# Substitutions in a nanobody designed against a phage connector protein

The target is the phage gp6-like head-tail connector protein.

Target sequence: MLLTLDEIKMQCRLENDFTDEDRLLELLALAAEAKATTYLNRNLYKTNDEIPELDEDGMVITEDIRLGLLMLVSHWYENRSSVSELEKSATPMAFEFLLQPRRLPVSGF

Starting nanobody, numbered sequentially along the chain: QVQLVESGGGPVEAGGSLRLSCAASGRGLRAFLFAWFRQAPGKEREFLSVLALGSGWTSIADSVKGRFTMSRDPAKITVYLQMNGLKPEDTAVYYCAAGGGSNVFGFGRPENYDDWGQGTQVTVSS

Backbone model:
């Protein structure tokens, strides 16, 4: 994950030793990563050395993008009702604001 | 589009190990998730493992947890399935799949993957 469980739990106001929802938190973080890659039209990596040569548009995660991911995860966690409904949840405007400066245009026809 | 080529399959004795490789190629990487599935004769494709390309996050099916691990090459779009303690029931065609992440919660479902390799045969003798 691009985020740590400790960061996610801090954002969601959960105790670090509360592990009952770790699987849910991981899936929310992964869904946030997927939303970010779709919005940016580029993949996110932890370090520059992890960007594959074939991924010309890949970038290292920045702190503003990290904050955007944390906000999206906590938004979904606080408003969760079911897994399928979380997949369809609207993206908060704050998330888009934080990521917009790094966004690439969608490859068009 | 991502083109996927599996390799590393073949015959192996029970208790042995294999490492499968899946090399991705093609213009513009749009794959967010890479997964391994297998299909034994007369059965449906079985989910084994998934990896998120960017973060390296992985999940392993309970049926193979502790024996199989999934990883990637940090510099290449190549994912691996390390298979240890192989058993005759592991005999199958092993497939690599890639998807855009549009349904992350459904990562175990074959229909959620856009691109598939041709498969590599693994045969475990007793």

Every structure and binding outcome here comes from computational prediction, not from measurement.

## Step 1: L33E and S55V

The nanobody's Leu33, in CDR1, grazes target Leu30. Its Ser55, in CDR2, rests against target Met1 and Leu2 and hydrogen-bonds to target Glu33. Predicted affinity falls sharply, and no reliable complex emerges. Valine lacks serine's hydroxyl and glutamate introduces a charge, but either could be responsible.

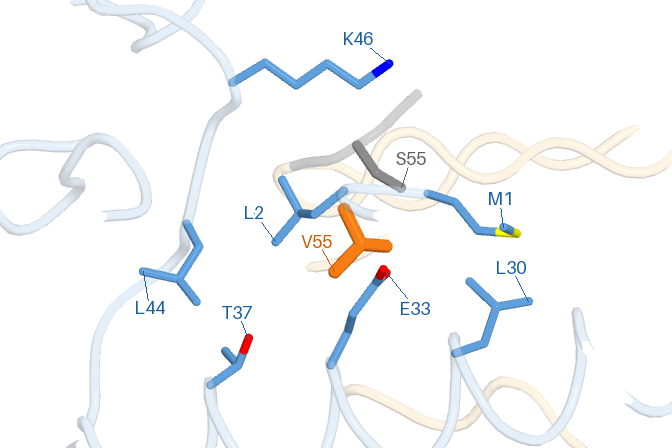
S55V near target Met1, Leu2 and Glu33, with the old side chain gray, the new one orange and target residues blue. Here and below, any dashes link polar atoms that lie close in one sampled model; some don't hold up in repeat predictions, and the text doesn't count them.

## Step 2: G54D and F105L

Gly54, in CDR2, lightly touches target Leu2, Leu44, Tyr45 and Lys46, while Phe105, in CDR3, lies against target Leu27, Val83 and Glu87. The pair is predicted to weaken binding greatly. With no dependable model of the complex, crowding at position 54 and lost packing at 105 are both plausible.

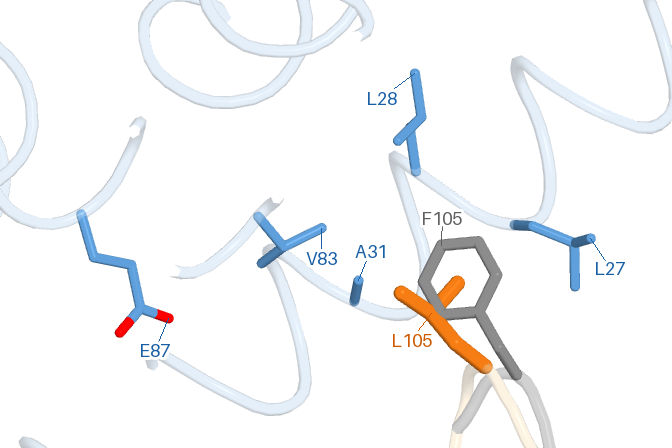
F105L with target Leu27, Val83 and Glu87.

## Step 3: F32L and L33F

These substitutions swap neighbors in CDR1. Phe32 covers target Leu30, Glu33, Ala34 and Thr37 on a helix, whereas Leu33 only brushes target Leu30. Predicted affinity falls steeply, leaving the binding geometry uncertain. Composition is unchanged, so placement evidently matters.

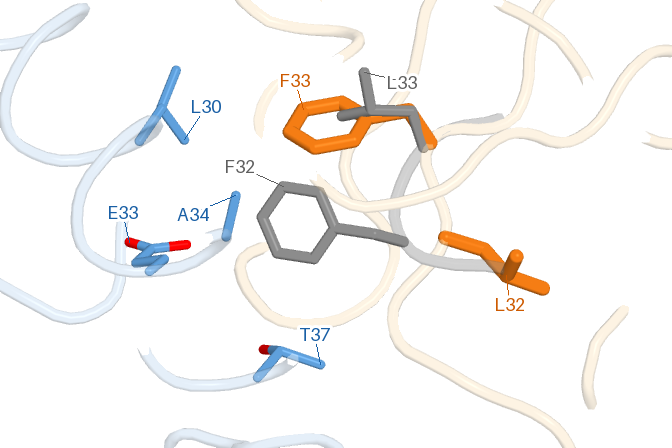
F32L and L33F beside target Leu30, Glu33, Ala34 and Thr37.

## Step 4: L29F and F107L

Leu29, in CDR1, has no consistent target contact, and Phe107, in CDR3, sits against target Leu27. Predicted affinity is essentially unchanged, so the starting design remains the running best. Phe29 reaches target Asp55, while Leu107 hardly meets target Leu27. A gain and a loss may cancel, or both may be minor.

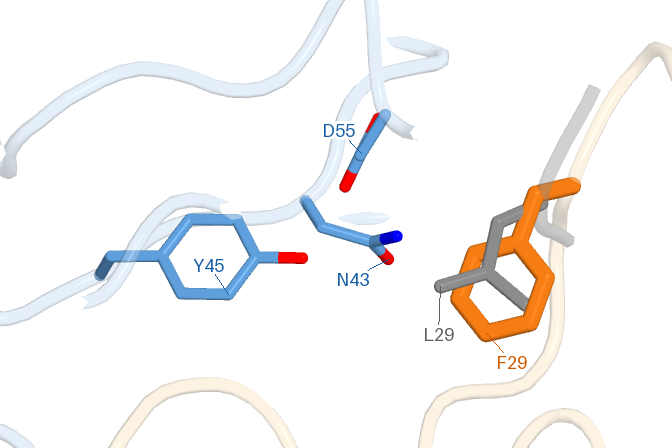
L29F near target Asn43, Tyr45 and Asp55.

## Step 5: L53W

Leu53, in CDR2, skims Asn43 and Tyr45 in a target loop. With tryptophan here, predicted affinity rises, and L53W enters the running best. Trp53 both packs against target Tyr45 and hydrogen-bonds to it, while framework Pro74 gains contact with target Glu50. The indole probably suits this site because it combines a broad aromatic face with a hydrogen-bond donor.

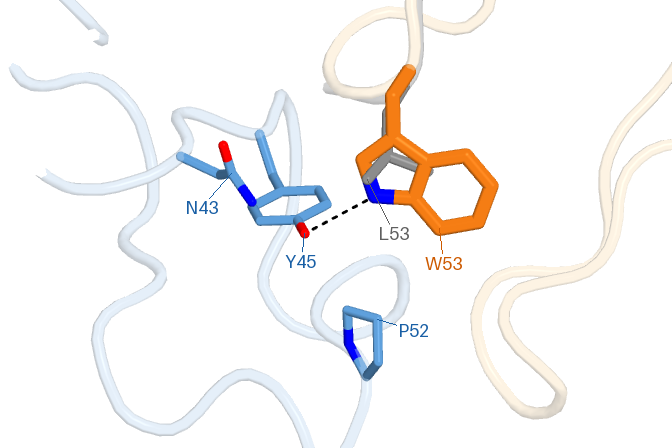
L53W with target Asn43, Tyr45 and Pro52.

## Step 6: F32L

In the running best, Phe32 rests on target Glu33 and Ala34. Leucine, now tested alone, is predicted to weaken binding severely. Leu32 touches the same residues, so the contacts offer little explanation. The flat ring may fit the helix better or support the shape of CDR1, and its loss could account for step 3.

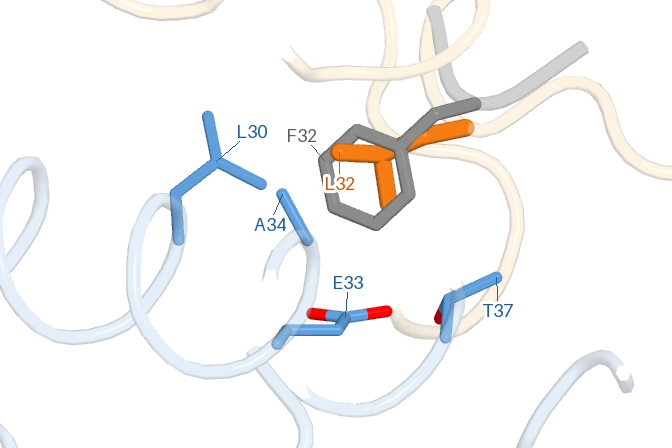
F32L against target Leu30, Glu33, Ala34 and Thr37.

## Step 7: G28K and G108D

Neither the nanobody's Gly28, in CDR1, nor its Gly108, in CDR3, makes steady contact with the target. Together the substitutions are predicted to strengthen binding, and both are carried forward. Lys28 lightly touches Asp57 and Gly108 of the target, while Asp108 finds no regular partner. Attraction between the lysine and target Asp57 may help, as may stiffer loops, but neither substitution is tested alone.

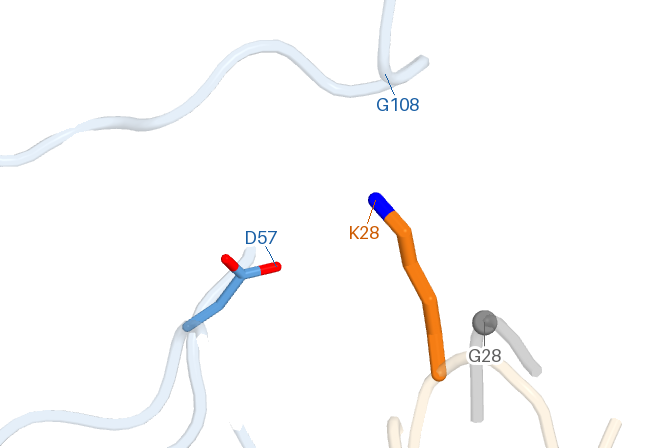
G28K near the target's Asp57 and Gly108.

## Step 8: F32V

Phe32 now spans target Leu30, Glu33 and Ala34. On changing it to valine, predicted affinity falls far below that of the running best. Val32 meets target Ala34 and Thr37 instead, and nanobody Arg30 loses its bonds to target Asp57 and the Asn41 backbone. As with leucine, a smaller aliphatic group seems a poor replacement for the ring.

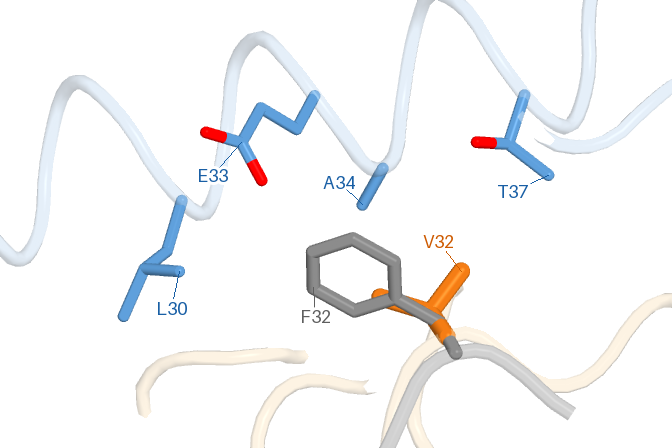
F32V alongside target Leu30, Glu33, Ala34 and Thr37.

## Step 9: S55N

Ser55 nestles against target Met1 and Leu2, hydrogen-bonding to the Met1 backbone. Asparagine is predicted to weaken binding substantially. Asn55 keeps the packing but bonds to target Glu33 instead. Serine also reaches that glutamate in the starting design, so the amide's extra bulk may matter more than the change of partner.

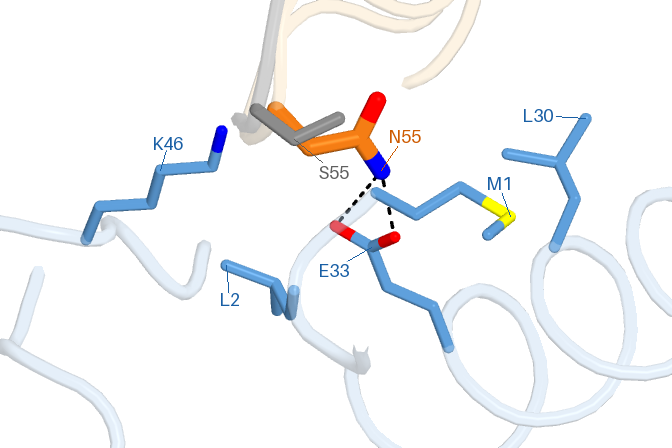
S55N with target Met1, Leu2 and Glu33.

## Step 10: G54D

Gly54 lies at the edge of contact with target Leu44, Tyr45, Lys46 and Glu50. Aspartate alone produces a large fall in predicted affinity. Asp54 only grazes target Leu2, Leu44 and Tyr45, and nanobody Arg30 lets go of target Asn41 and Asp57. There may be too little room for a side chain, or CDR2 may need glycine's backbone freedom.

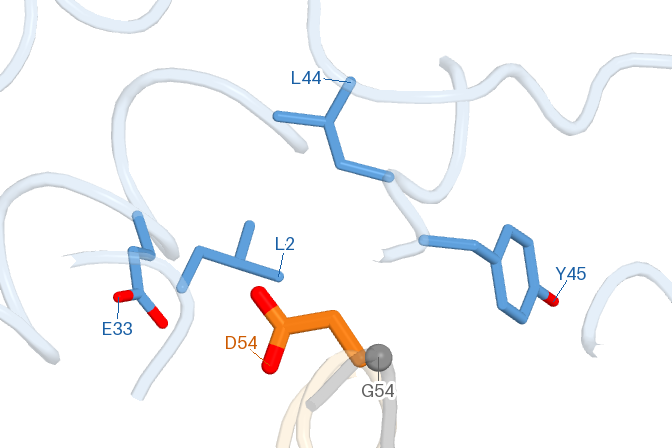
G54D among target Leu2, Leu44 and Tyr45.

## Step 11: F32Y and G54E

Phe32 sits on target Leu30, Glu33 and Ala34, and Gly54 borders the target loop around Tyr45. Predicted affinity falls drastically, with no trustworthy placement of the nanobody. Glutamate probably shares aspartate's difficulty at position 54, so the effect of tyrosine at 32 remains unknown.

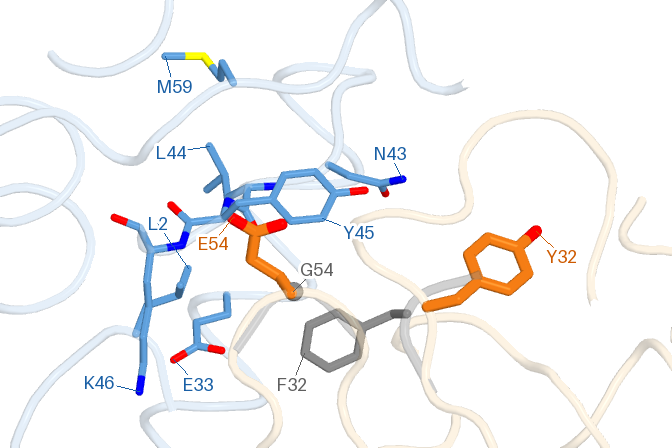
G54E and F32Y, overlaid on the running best's pose, with target Glu33, Leu44, Tyr45 and Lys46.

## Step 12: W53Y

Trp53 engages target Tyr45 through packing and a hydrogen bond. Tyrosine is predicted to weaken binding. Tyr53 lies against target Tyr45 and Pro52 without that bond, and nanobody Ser55 switches from the target's Met1 backbone to its Glu33. An aromatic ring alone apparently cannot reproduce the indole's size and donor geometry.

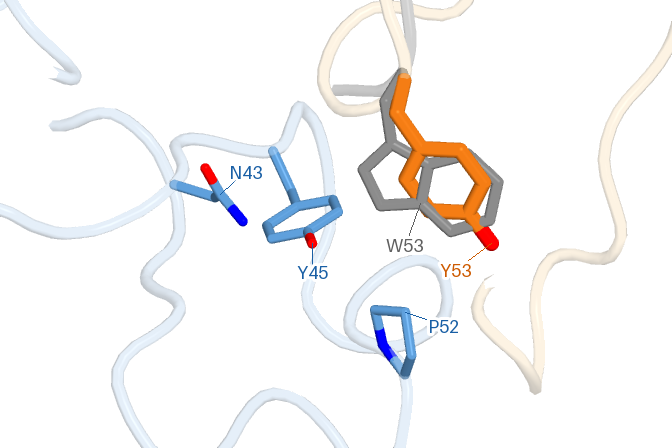
W53Y beside target Asn43, Tyr45 and Pro52.

## Step 13: G54S and F107K

Gly54 skirts target Leu44, Tyr45, Lys46 and Glu50, while Phe107 leans on target Leu27. Predicted affinity falls heavily. Ser54 touches target Leu2 and hydrogen-bonds to the target's Leu44 backbone, but Lys107 gives up the hydrophobic contact and approaches target Arg23. Repulsion between these positive charges is a possible cause, although the serine could also contribute.

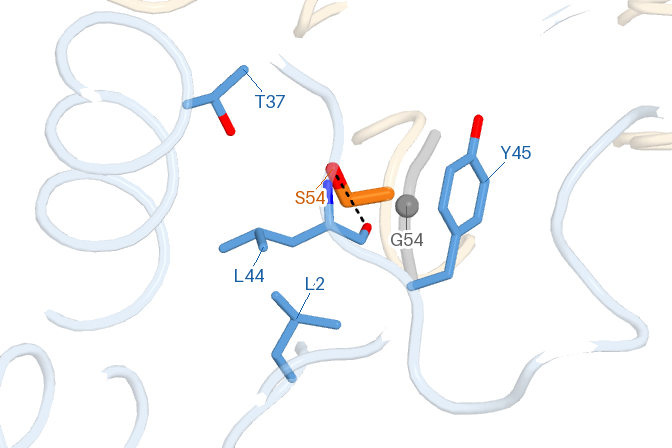
G54S with target Leu2, Leu44 and Tyr45.

## Step 14: R30H

Arg30, in CDR1, packs against target Asn41, hydrogen-bonds to its side chain and backbone, and forms a salt bridge with target Asp57. Histidine leaves predicted affinity about level, and the running best keeps arginine. His30 merely brushes target Asn41. The lost bonds may be worth little because water competes for them, which cautions against blaming them for the results of steps 8 and 10.

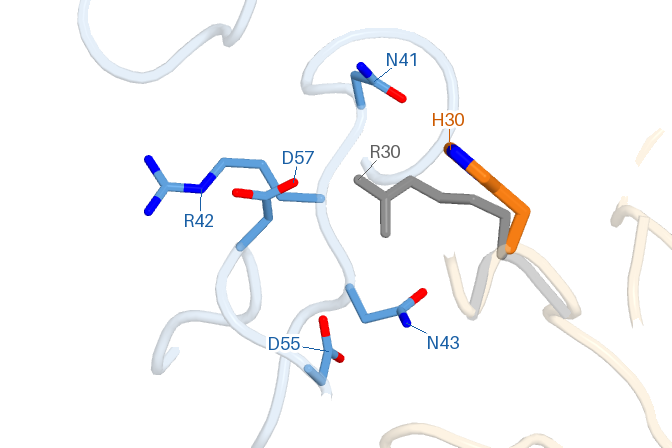
R30H near target Asn41 and Asp57.

## Step 15: W53R

Arginine replaces Trp53, which lies against target Tyr45 and hydrogen-bonds to it. The substitution is predicted to weaken binding greatly. Arg53 settles on target Asn43 instead, and nanobody Leu29 loses its backbone hydrogen bond to that residue. Although long and able to donate hydrogen bonds, arginine seems unable to stand in for the rigid indole.

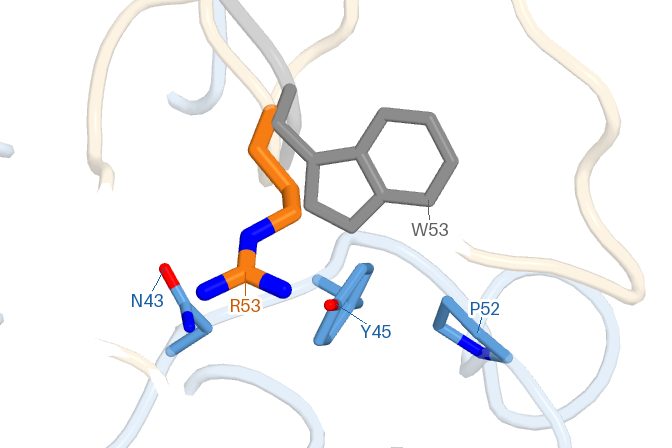
W53R with target Asn43, Tyr45 and Pro52.

## Step 16: L33F

In the running best, Leu33 has no persistent target contact. Phenylalanine is predicted to strengthen binding and is carried forward. Phe33 makes no steady contact either, so any benefit is probably indirect, perhaps through packing within the nanobody that steadies its loops. This result further implicates F32L in step 3.

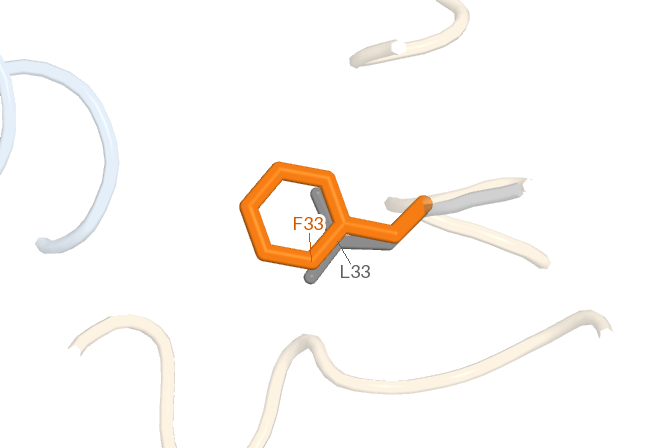
L33F, with no target residue near enough to be drawn.

## Step 17: V104F

Val104, in CDR3, fits against Leu30 and Ala31 on a target helix. With phenylalanine, predicted affinity falls sharply. Phe104 retains only target Ala31, and neighboring Phe105 leaves target Leu24 and Leu28 while picking up Leu86. The ring is probably too bulky and displaces CDR3.

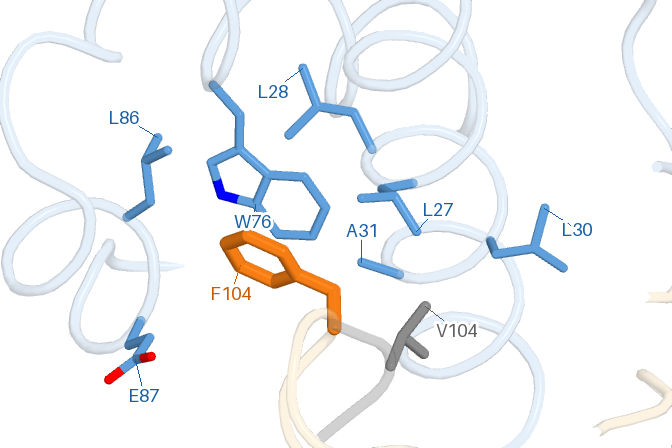
V104F among target Leu28, Leu30, Ala31 and Leu86.

## Step 18: G54F

Gly54 makes only glancing contact with target Leu44, Tyr45 and Lys46. Phenylalanine is predicted to weaken binding severely, and no credible complex is obtained. Since hydrophobic and acidic replacements both fare poorly, space or backbone geometry is a likelier constraint than charge.

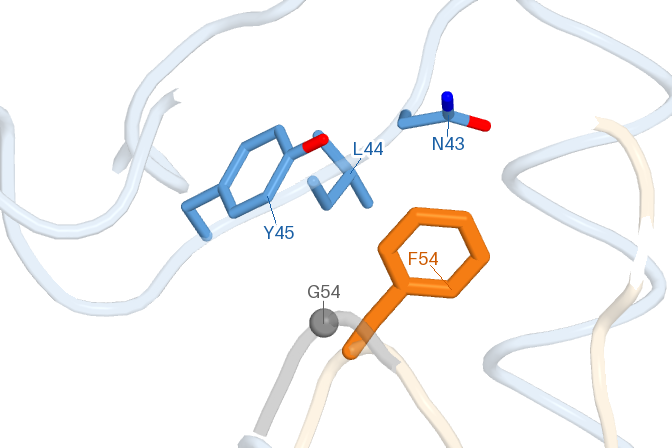
G54F near target Asn43, Leu44 and Tyr45.

## The resulting design

The overall best is the design from step 16, carrying G28K, L33F, L53W and G108D. Its predicted affinity is far above that of the starting nanobody, and its interface is modelled with confidence.

Final sequence: QVQLVESGGGPVEAGGSLRLSCAASGRKLRAFFFAWFRQAPGKEREFLSVLAWGSGWTSIADSVKGRFTMSRDPAKITVYLQMNGLKPEDTAVYYCAAGGGSNVFGFDRPENYDDWGQGTQVTVSS

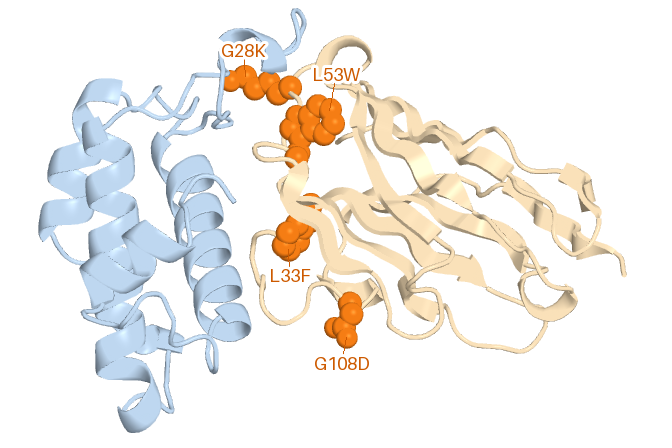
The whole final complex, with the target pale blue, the nanobody pale orange and side chains that differ from the start as orange spheres.

## What the predictions favor

On the target's helical surface, the predictions favor hydrophobic side chains of well-matched size. Nanobody Phe32 covers target Leu30, Glu33 and Ala34, with compact Val104 against target Leu30 and Ala31. Phe105 meets target Leu24, Leu27 and Leu28, and Phe107 also meets Leu27, although neither phenylalanine is varied alone.

At the target's loops, they favor tryptophan at nanobody position 53 to engage target Tyr45, glycine at 54, and a small serine at 55 beside target Met1 and Leu2. Lys28, which forms a salt bridge with target Asp57 in the final model, is favored jointly with Asp108. Phe33 appears to help without steady target contact, whereas the polar contacts of Arg30 seem dispensable.

The predictions argue against smaller aliphatic residues at nanobody position 32, replacing Trp53 or Gly54, an amide at 55 and a bulky ring at 104. More tentatively, they discourage a positive charge at 107, close to target Arg23.